The target is a SnoaL-like domain-containing protein from Gammaproteobacteria. The site addressed here by a nanobody includes a short loop bearing a proline and an aspartate, several strands, and parts of nearby helices.

Target sequence: MQHKSLAYAQLINEFAQRKFTHNDIKSFVHRVFSMYERATVGNPRIPAEAFTDLVDEQVEVQFPDRTIQNRAEFLDWHRWIHGRLRSDDHDISNIQVENLCDGRYQARFQVRWRAEFLDGQYTDLKLEQRWVMREEDDLDHPVIETYQAAIADTLPGSTASEAERR

Starting nanobody sequence: QVQLQESGGGLVQPGGSLRLSCAASGFTVSYYSMSWVRQAPGEGREWVSTIMLNIGLIYYADSVEGRFTIARDNVKNTLYLLMDSLKSDDTAVYYCARRVQDKDFKVRYYWGQGTQVTVSS

Backbone model:
Amino acid sequence: MQHKSLAYAQLINEFAQRKFTHNDIKSFVHRVFSMYERATVGNPRIPAEAFTDLVDEQVEVQFPDRTIQNRAEFLDWHRWIHGRLRSDDHDISNIQVENLCDGRYQARFQVRWRAEFLDGQYTDLKLEQRWVMREEDDLDHPVIETYQAAIADTLPGSTASEAERR
Amino acid sequence: QVQLQESGGGLVQPGGSLRLSCAASGFTVSYYSMSWVRQAPGEGREWVSTIMLNIGLIYYADSVEGRFTIARDNVKNTLYLLMDSLKSDDTAVYYCARRVQDKDFKVRYYWGQGTQVTVSS
Repeated sequence: MQHKSLAYAQLINEFAQRKFTHNDIKSFVHRVFSMYERATVGNPRIPAEAFTDLVDEQVEVQFPDRTIQNRAEFLDWHRWIHGRLRSDDHDISNIQVENLCDGRYQARFQVRWRAEFLDGQYTDLKLEQRWVMREEDDLDHPVIETYQAAIADTLPGSTASEAERR
Repeated sequence: QVQLQESGGGLVQPGGSLRLSCAASGFTVSYYSMSWVRQAPGEGREWVSTIMLNIGLIYYADSVEGRFTIARDNVKNTLYLLMDSLKSDDTAVYYCARRVQDKDFKVRYYWGQGTQVTVSS
């Protein structure tokens, strides 16, 4: 009781000094991936501009295949990828949230990404994810400053592409 | 230990075709994003095409789409660039590249030595 009560009090004091709880951060992660899917198969589809306030103007995004260095490039990537996808799905798991200094948040989690492409390609991929986020006075959600995604060493369920069968 | 060796370059007339090869050792090509990048004399590097990991997602620069084909042979552990309808502005040294992103999200590139493609009448 004594040490548990002190640890709990410290946790509550941290949340009182912050705009978001850890569950707020987890909900935001789920919302962003839901928006990705609705940008692909939504009715109506979410346009790339809907992602504008989710990321910092100087956001750094590291995908397995490219680096994106600002918001404008991030929106361009959304236009490009959603023009190539027929459908996709994200299964998010194991979200771990940490409070960082200067009022920021870190989330680490896994995503299983399954996607059909308009050209007939299919993927089933497991990704490690790390986001760093800040507060913004006028927004009821965090803003992503760093967005990192890396392929897990084991790629369960992925099948060879037509290029591999060549 | 990680090695990439390009071959198959040469002199070809406009409209001609070439197949570039990139033999890989020390790693399995299907586990990594592999790209072709070219550099014309006096210019910076220009991305040409990527095949992403074992999922095989493929995309091309606008300047080569419809003319070039990236492919790999997992048995030979080799990446290819099949170039058709070659133009004089395709003249460049062509490099095979491996992008590696570790679990700490640090990015490293491994490059081959390049193979010269010259398109001249």

None of these binders has been made or assayed, so all structures and binding effects are predictions. Residues are numbered sequentially along each chain, without an antibody numbering scheme. Each mutant is compared with the incumbent, the best design so far.

In the binder's CDR2, I58 touches target A163 and hydrogen-bonds through its backbone to target Q121. Should I58→Q be avoided?

No, it boosts predicted binding, and the mutant becomes the incumbent. Q58 keeps the backbone bond but leaves A163, while the pose shifts and binder L53 loses contact with target I151. A polar side chain may suit this position better, but the contacts do not explain the gain.

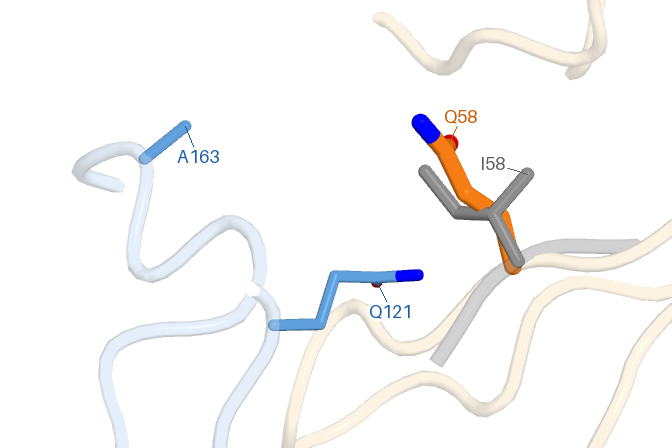
Binder I58→Q, with the old side chain in gray, the new one in orange, and target Q121 and A163 in blue. These views use one predicted model apiece and draw its polar contacts as dashes; the discussion ignores those that don't recur across predictions.

Binder M52, also in CDR2, rests against D65 in the target's loop. If you try M52→T, what outcome do you anticipate?

An improvement is predicted, and T52 is carried forward. It still touches D65, and in a shifted pose binder S33 hydrogen-bonds to the D65 backbone while binder L53 meets target P64 and D65. The shorter side chain probably lets its neighbors settle closer to the loop.

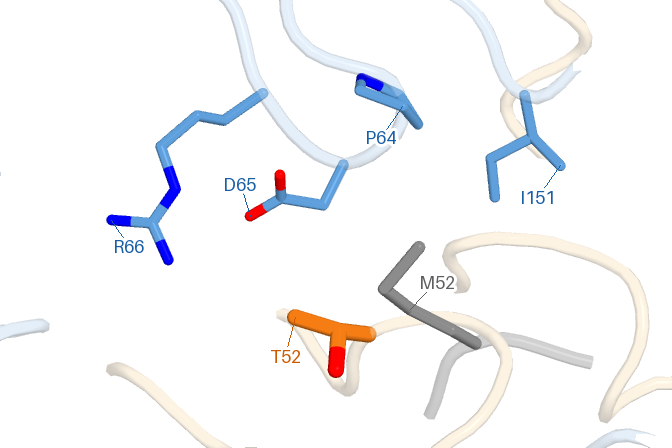
Binder M52→T with target P64, D65, R66 and I151.

Next along CDR2, L53 now lies against target P64, D65 and I151. Is the L53→Q mutant a stronger binder?

No, it is predicted to be far weaker. Q53 retains only I151, the pose moves, and hydrogen bonds from binder S33 to target D65 and from binder R99 to target Q62 disappear. An amide is presumably a poorer partner than leucine for the nonpolar proline and isoleucine.

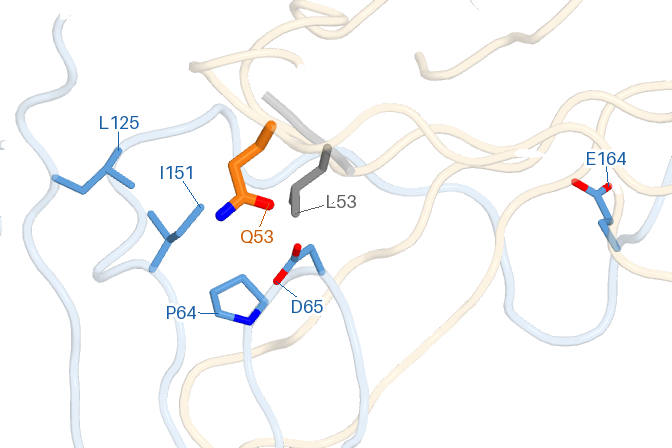
Binder L53→Q with target P64, D65 and I151.

The incumbent's T52 sits against target D65. Does T52→H weaken binding?

Yes, severely, according to the prediction. The mutant cannot be placed reliably on the target, so its contacts are unknown. The imidazole ring may be too bulky here, consistent with threonine outperforming methionine.

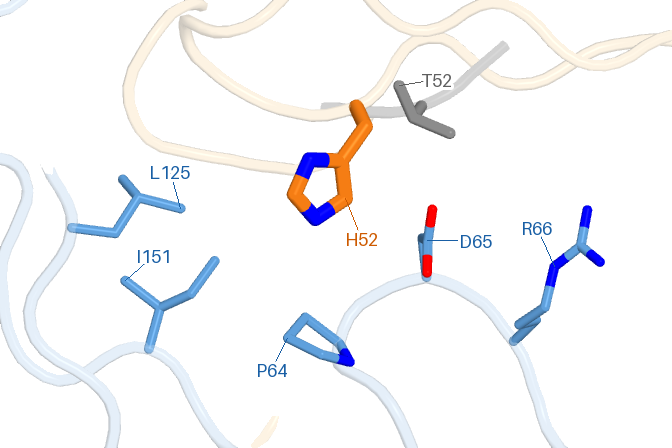
Binder T52→H with target P64, D65 and R66.

Lysine at the same binder position would put a positive charge where threonine touches the target's acidic D65. So if you introduce T52→K, does binding go down?

Yes, computed binding drops steeply, and no dependable pose emerges. A nearby opposite charge does not guarantee a salt bridge. Methionine, histidine and lysine all trail threonine, which suggests that compactness matters most here.

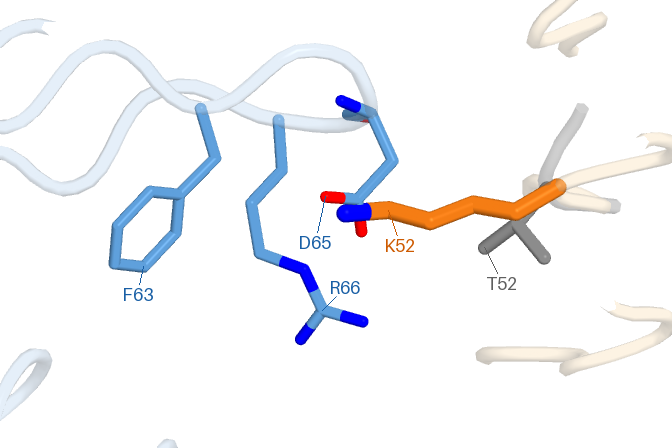
Binder T52→K, laid onto the incumbent's pose, with target F63, D65 and R66.

In the binder's CDR3, neither V100 nor K103 makes lasting contact with the target. Should the combination of V100→D and K103→R be avoided?

No, it raises predicted binding, and both substitutions join the incumbent. R103 lies against target A152 and hydrogen-bonds to its backbone, whereas D100 has no consistent partner. Binder Y59 gains a hydrogen bond to target D65, while binder S33 loses its bond to that residue and L53 its contact. Arginine's longer reach is a plausible cause, but the substitutions arrive together and neither can be credited alone.

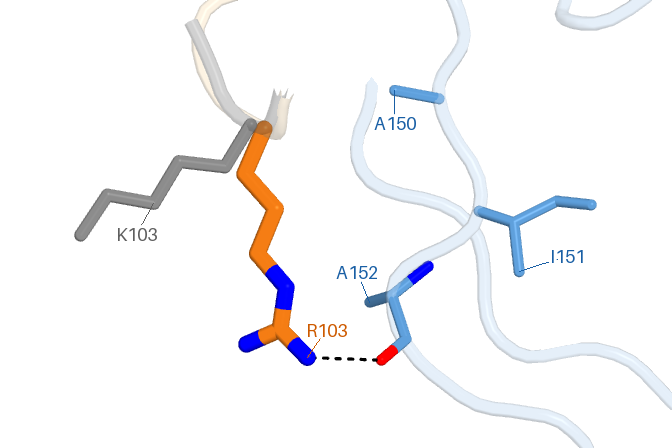
Binder K103→R with target A150, I151 and A152.

L57 in CDR2 nestles against the target's aromatic W80 and F117. What would you expect from L57→I?

A large decline in predicted binding. I57 touches the same rings, yet binder Y31 and N54 lose their contacts with target E164 and A160, respectively, and binder Y59 loses a hydrogen bond to target D65. Branching closer to the backbone may alter the fit enough to disturb other parts of the interface.

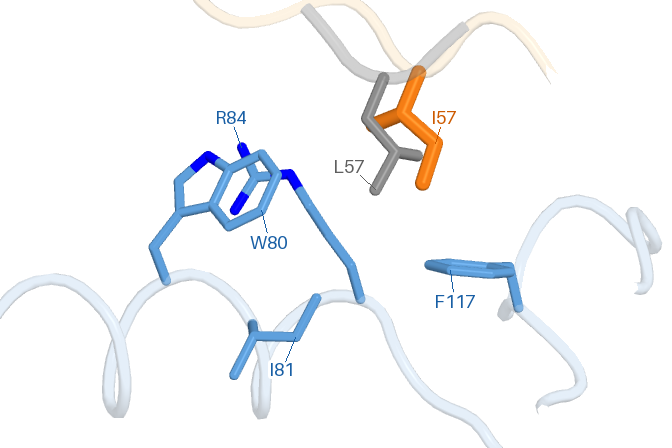
Binder L57→I with target W80, I81 and F117.

F105 in CDR3 spreads across the target's strands, touching E128, Q129, R130, Q148, A149 and A150. Does the F105→L mutant bind more strongly?

No, it is computed to bind far more weakly, and its position on the target is uncertain. Leucine is still hydrophobic, but it probably cannot cover this broad patch as a flat ring does.

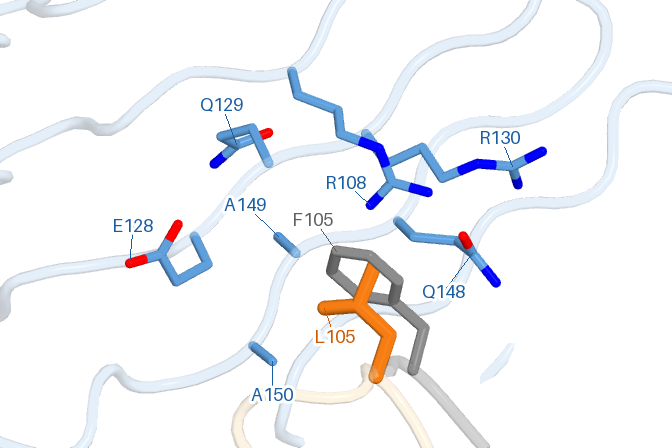
Binder F105→L with target E128, R130, Q148 and A150.

R99, also in CDR3, hydrogen-bonds to target T67 and to the backbone of F63, P64 and R66, while leaning on D65 and R66. Does R99→V weaken binding?

Yes, the predicted loss is large, and no trustworthy complex is found. Valine's short side chain cannot donate hydrogen bonds, so the substitution likely removes an anchor on the target's loop.

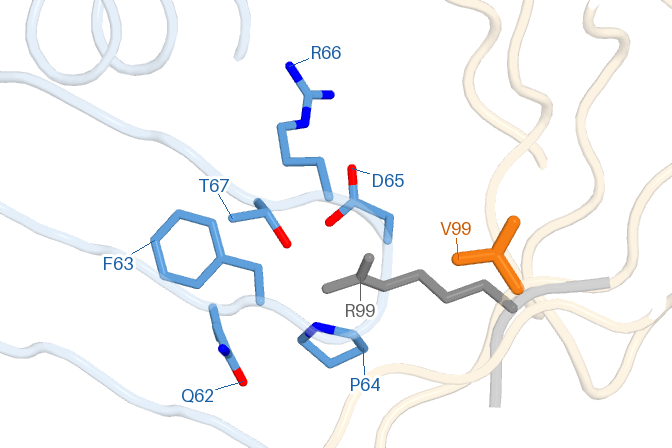
Binder R99→V, laid onto the incumbent's pose, with target Q62 through T67.

N54 in CDR2 touches target A160, while binder R99 holds the loop through those hydrogen bonds. If you introduce N54→D and R99→F together, does binding go down?

Yes, modelled binding falls sharply. D54 hydrogen-bonds to target T123, and F99 rests on target P64, D65 and T67 without arginine's bonds. Their loss is the likelier cause, although this mutant alone cannot separate the substitutions.

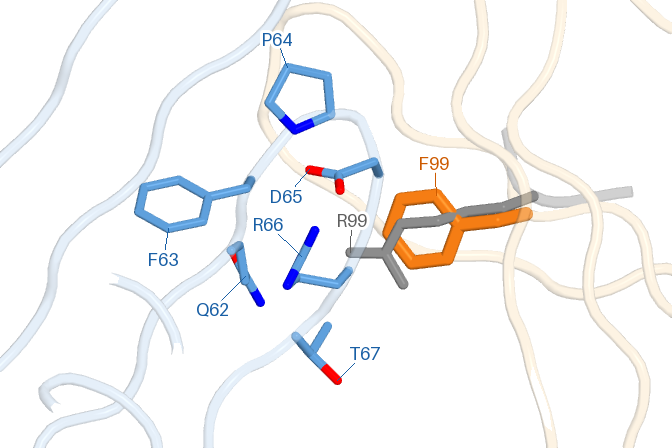
Binder R99→F in the double mutant, with target Q62 through T67.

Binder F105 covers the strand patch running from target E128 to R130 and Q148 to A150. Should F105→W, which keeps it aromatic, be avoided?

Yes, predicted binding drops greatly, and the mutant has no well-defined placement. With leucine also faring badly, the patch seems to favor phenylalanine's particular size and shape.

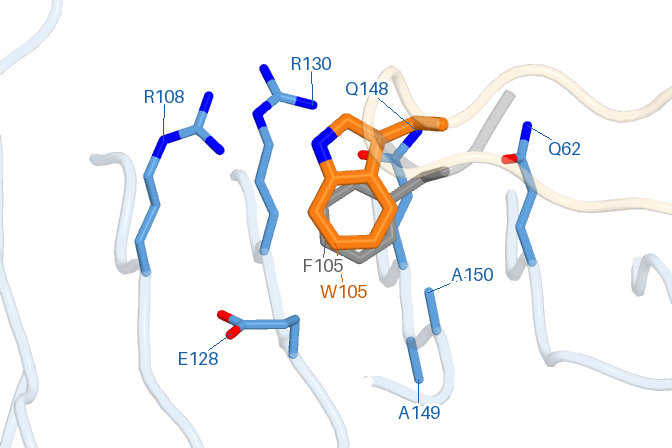
Binder F105→W with target R108, E128, R130 and Q148.

In CDR1, the small S33 abuts target D65. If you try S33→F, what happens to binding?

It is predicted to decline steeply. F33 reaches target P64, D65 and I151, and in a shifted pose binder W47 and Y60 engage target W80. However, binder Y31, T52 and N54 lose their respective contacts with target E164, D65 and A160. The ring appears to wedge the nanobody into a poorer arrangement despite the new contacts.

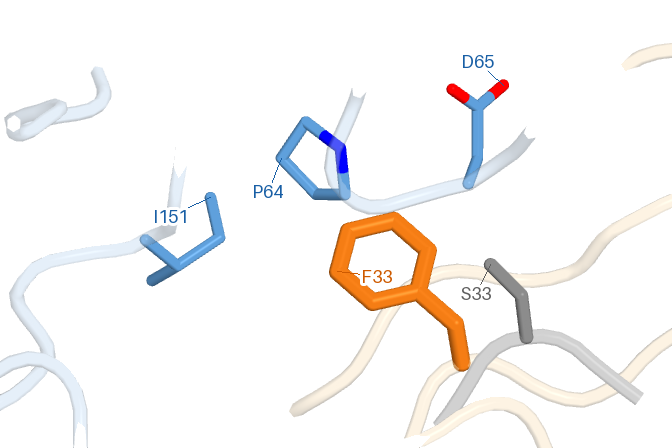
Binder S33→F with target P64, D65 and I151.

I55 in CDR2 touches target F117 and Q121, and its backbone hydrogen-bonds to Q121. Is the I55→M mutant a stronger binder?

No, it is expected to be weaker. M55 keeps these interactions and also reaches target T123, so the contacts leave the decline unexplained. One possibility is the cost of holding a flexible methionine still.

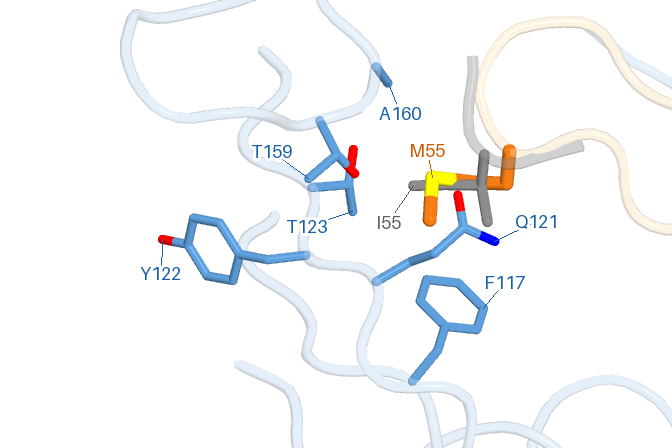
Binder I55→M with target F117, Q121 and T123.

Binder L57 lies against target W80 and F117, and phenylalanine would offer them another ring. Does L57→F weaken binding?

Yes, by a wide computed margin. F57 keeps both partners and adds target R84. At target D65, binder S33 and L53 regain interactions, but binder Y59 loses a hydrogen bond, just as with isoleucine. Leucine's shape may help keep this stretch of CDR2 aligned.

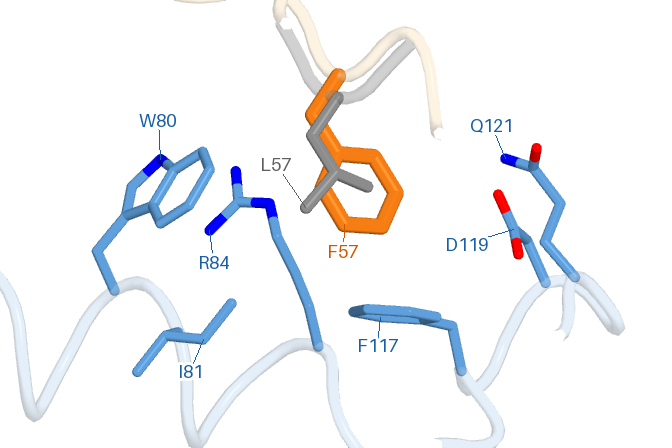
Binder L57→F with target W80, R84 and F117.

Binder R99 bonds to the backbone of the target's loop and to T67. If you introduce R99→F by itself, does binding go down?

Yes, it drops heavily in the prediction. F99 touches target P64 through T67 without hydrogen bonding, while binder R103 leaves target A152 and binder Y31 leaves target E164. This substitution is thus enough for a large loss, and surface contact apparently cannot replace the polar bonds.

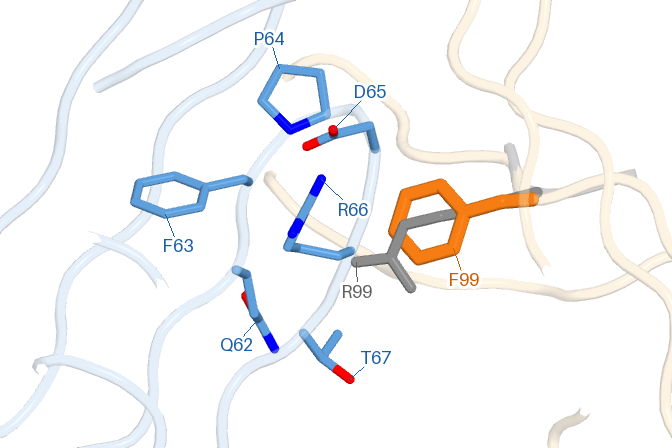
Binder R99→F with target Q62 through T67.

Binder N54 rests on target A160. Should N54→D on its own be avoided?

Not necessarily, since it is predicted to be about neutral, though the incumbent keeps N54. D54 exchanges the A160 contact for a hydrogen bond to target T123, and binder Y31 loses target E164. These changes may roughly cancel, which points to R99→F as the source of the double mutant's decline.

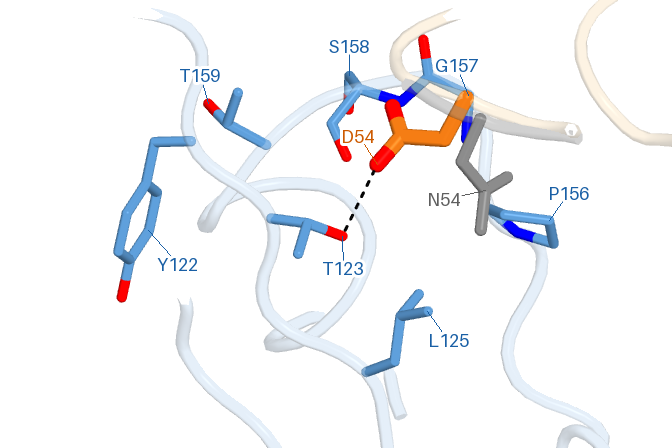
Binder N54→D with target T123, L125 and T159.

Lysine would preserve the charge of binder R99, which bonds to target F63, P64, R66 and T67. What outcome do you anticipate for R99→K?

A large predicted decline, with no reliable pose. Charge alone seems insufficient. Arginine's flat guanidinium group can donate hydrogen bonds across a span that lysine's single amine probably cannot cover.

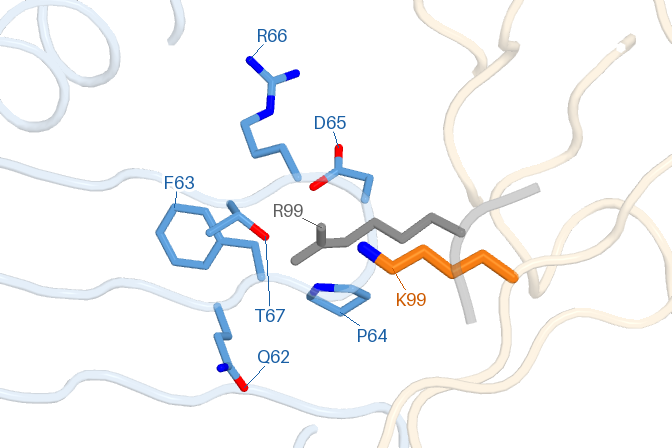
Binder R99→K with target Q62 through T67.

Y59 in CDR2 hydrogen-bonds to target D65 and R66 and lies against R66 and W80, engaging the same loop region as binder R99. Is a mutant with both Y59→L and R99→S a stronger binder?

No, it is modelled as far weaker, and its binding arrangement is unresolved. Removing both the hydroxyl and the guanidinium probably loosens the hold on the loop. Because other R99 substitutions are so costly alone, the share due to Y59→L is unknown.

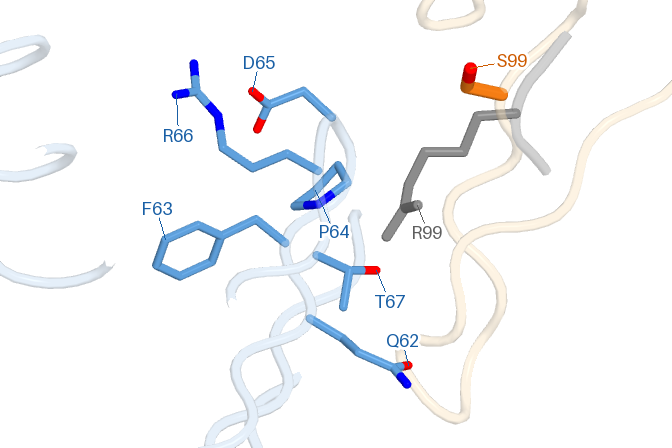
Binder R99→S, laid onto the incumbent's pose, with target Q62 through T67.

The best design overall carries M52→T, I58→Q, V100→D and K103→R. It is predicted to bind far better than the starting nanobody, and its interface is modelled with confidence.

Final sequence: QVQLQESGGGLVQPGGSLRLSCAASGFTVSYYSMSWVRQAPGEGREWVSTITLNIGLQYYADSVEGRFTIARDNVKNTLYLLMDSLKSDDTAVYYCARRDQDRDFKVRYYWGQGTQVTVSS

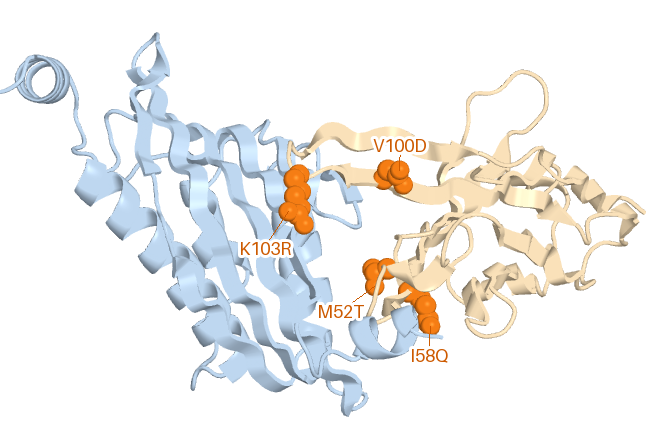
The final complex, with the target in pale blue, the binder in pale orange, and side chains that differ from the start as orange spheres.

Against this target, the predictions favor a binder that holds the loop around D65 with hydrogen bonds and fits closely shaped nonpolar side chains onto the surrounding surfaces. In CDR3, they favor arginine at 99 for the loop's backbone and phenylalanine at 105 for the strands. D100 and R103 are favored as a pair, with R103 bonding to the backbone of target A152. Binder Y59 and Q101 also supply modelled hydrogen bonds, though neither is tested alone.

Beside target D65, the predictions prefer small binder residues, serine at 33 and threonine at 52. Elsewhere in CDR2 they prefer leucine at 53 against target I151, isoleucine at 55 against target F117 and Q121, leucine at 57 against target W80 and F117, and glutamine over isoleucine at 58. Position 54 accepts asparagine or aspartate. The changes they disfavor are bulk at 33 or 52, a polar amide at 53, methionine at 55, and even seemingly conservative substitutions at 57, 99 and 105.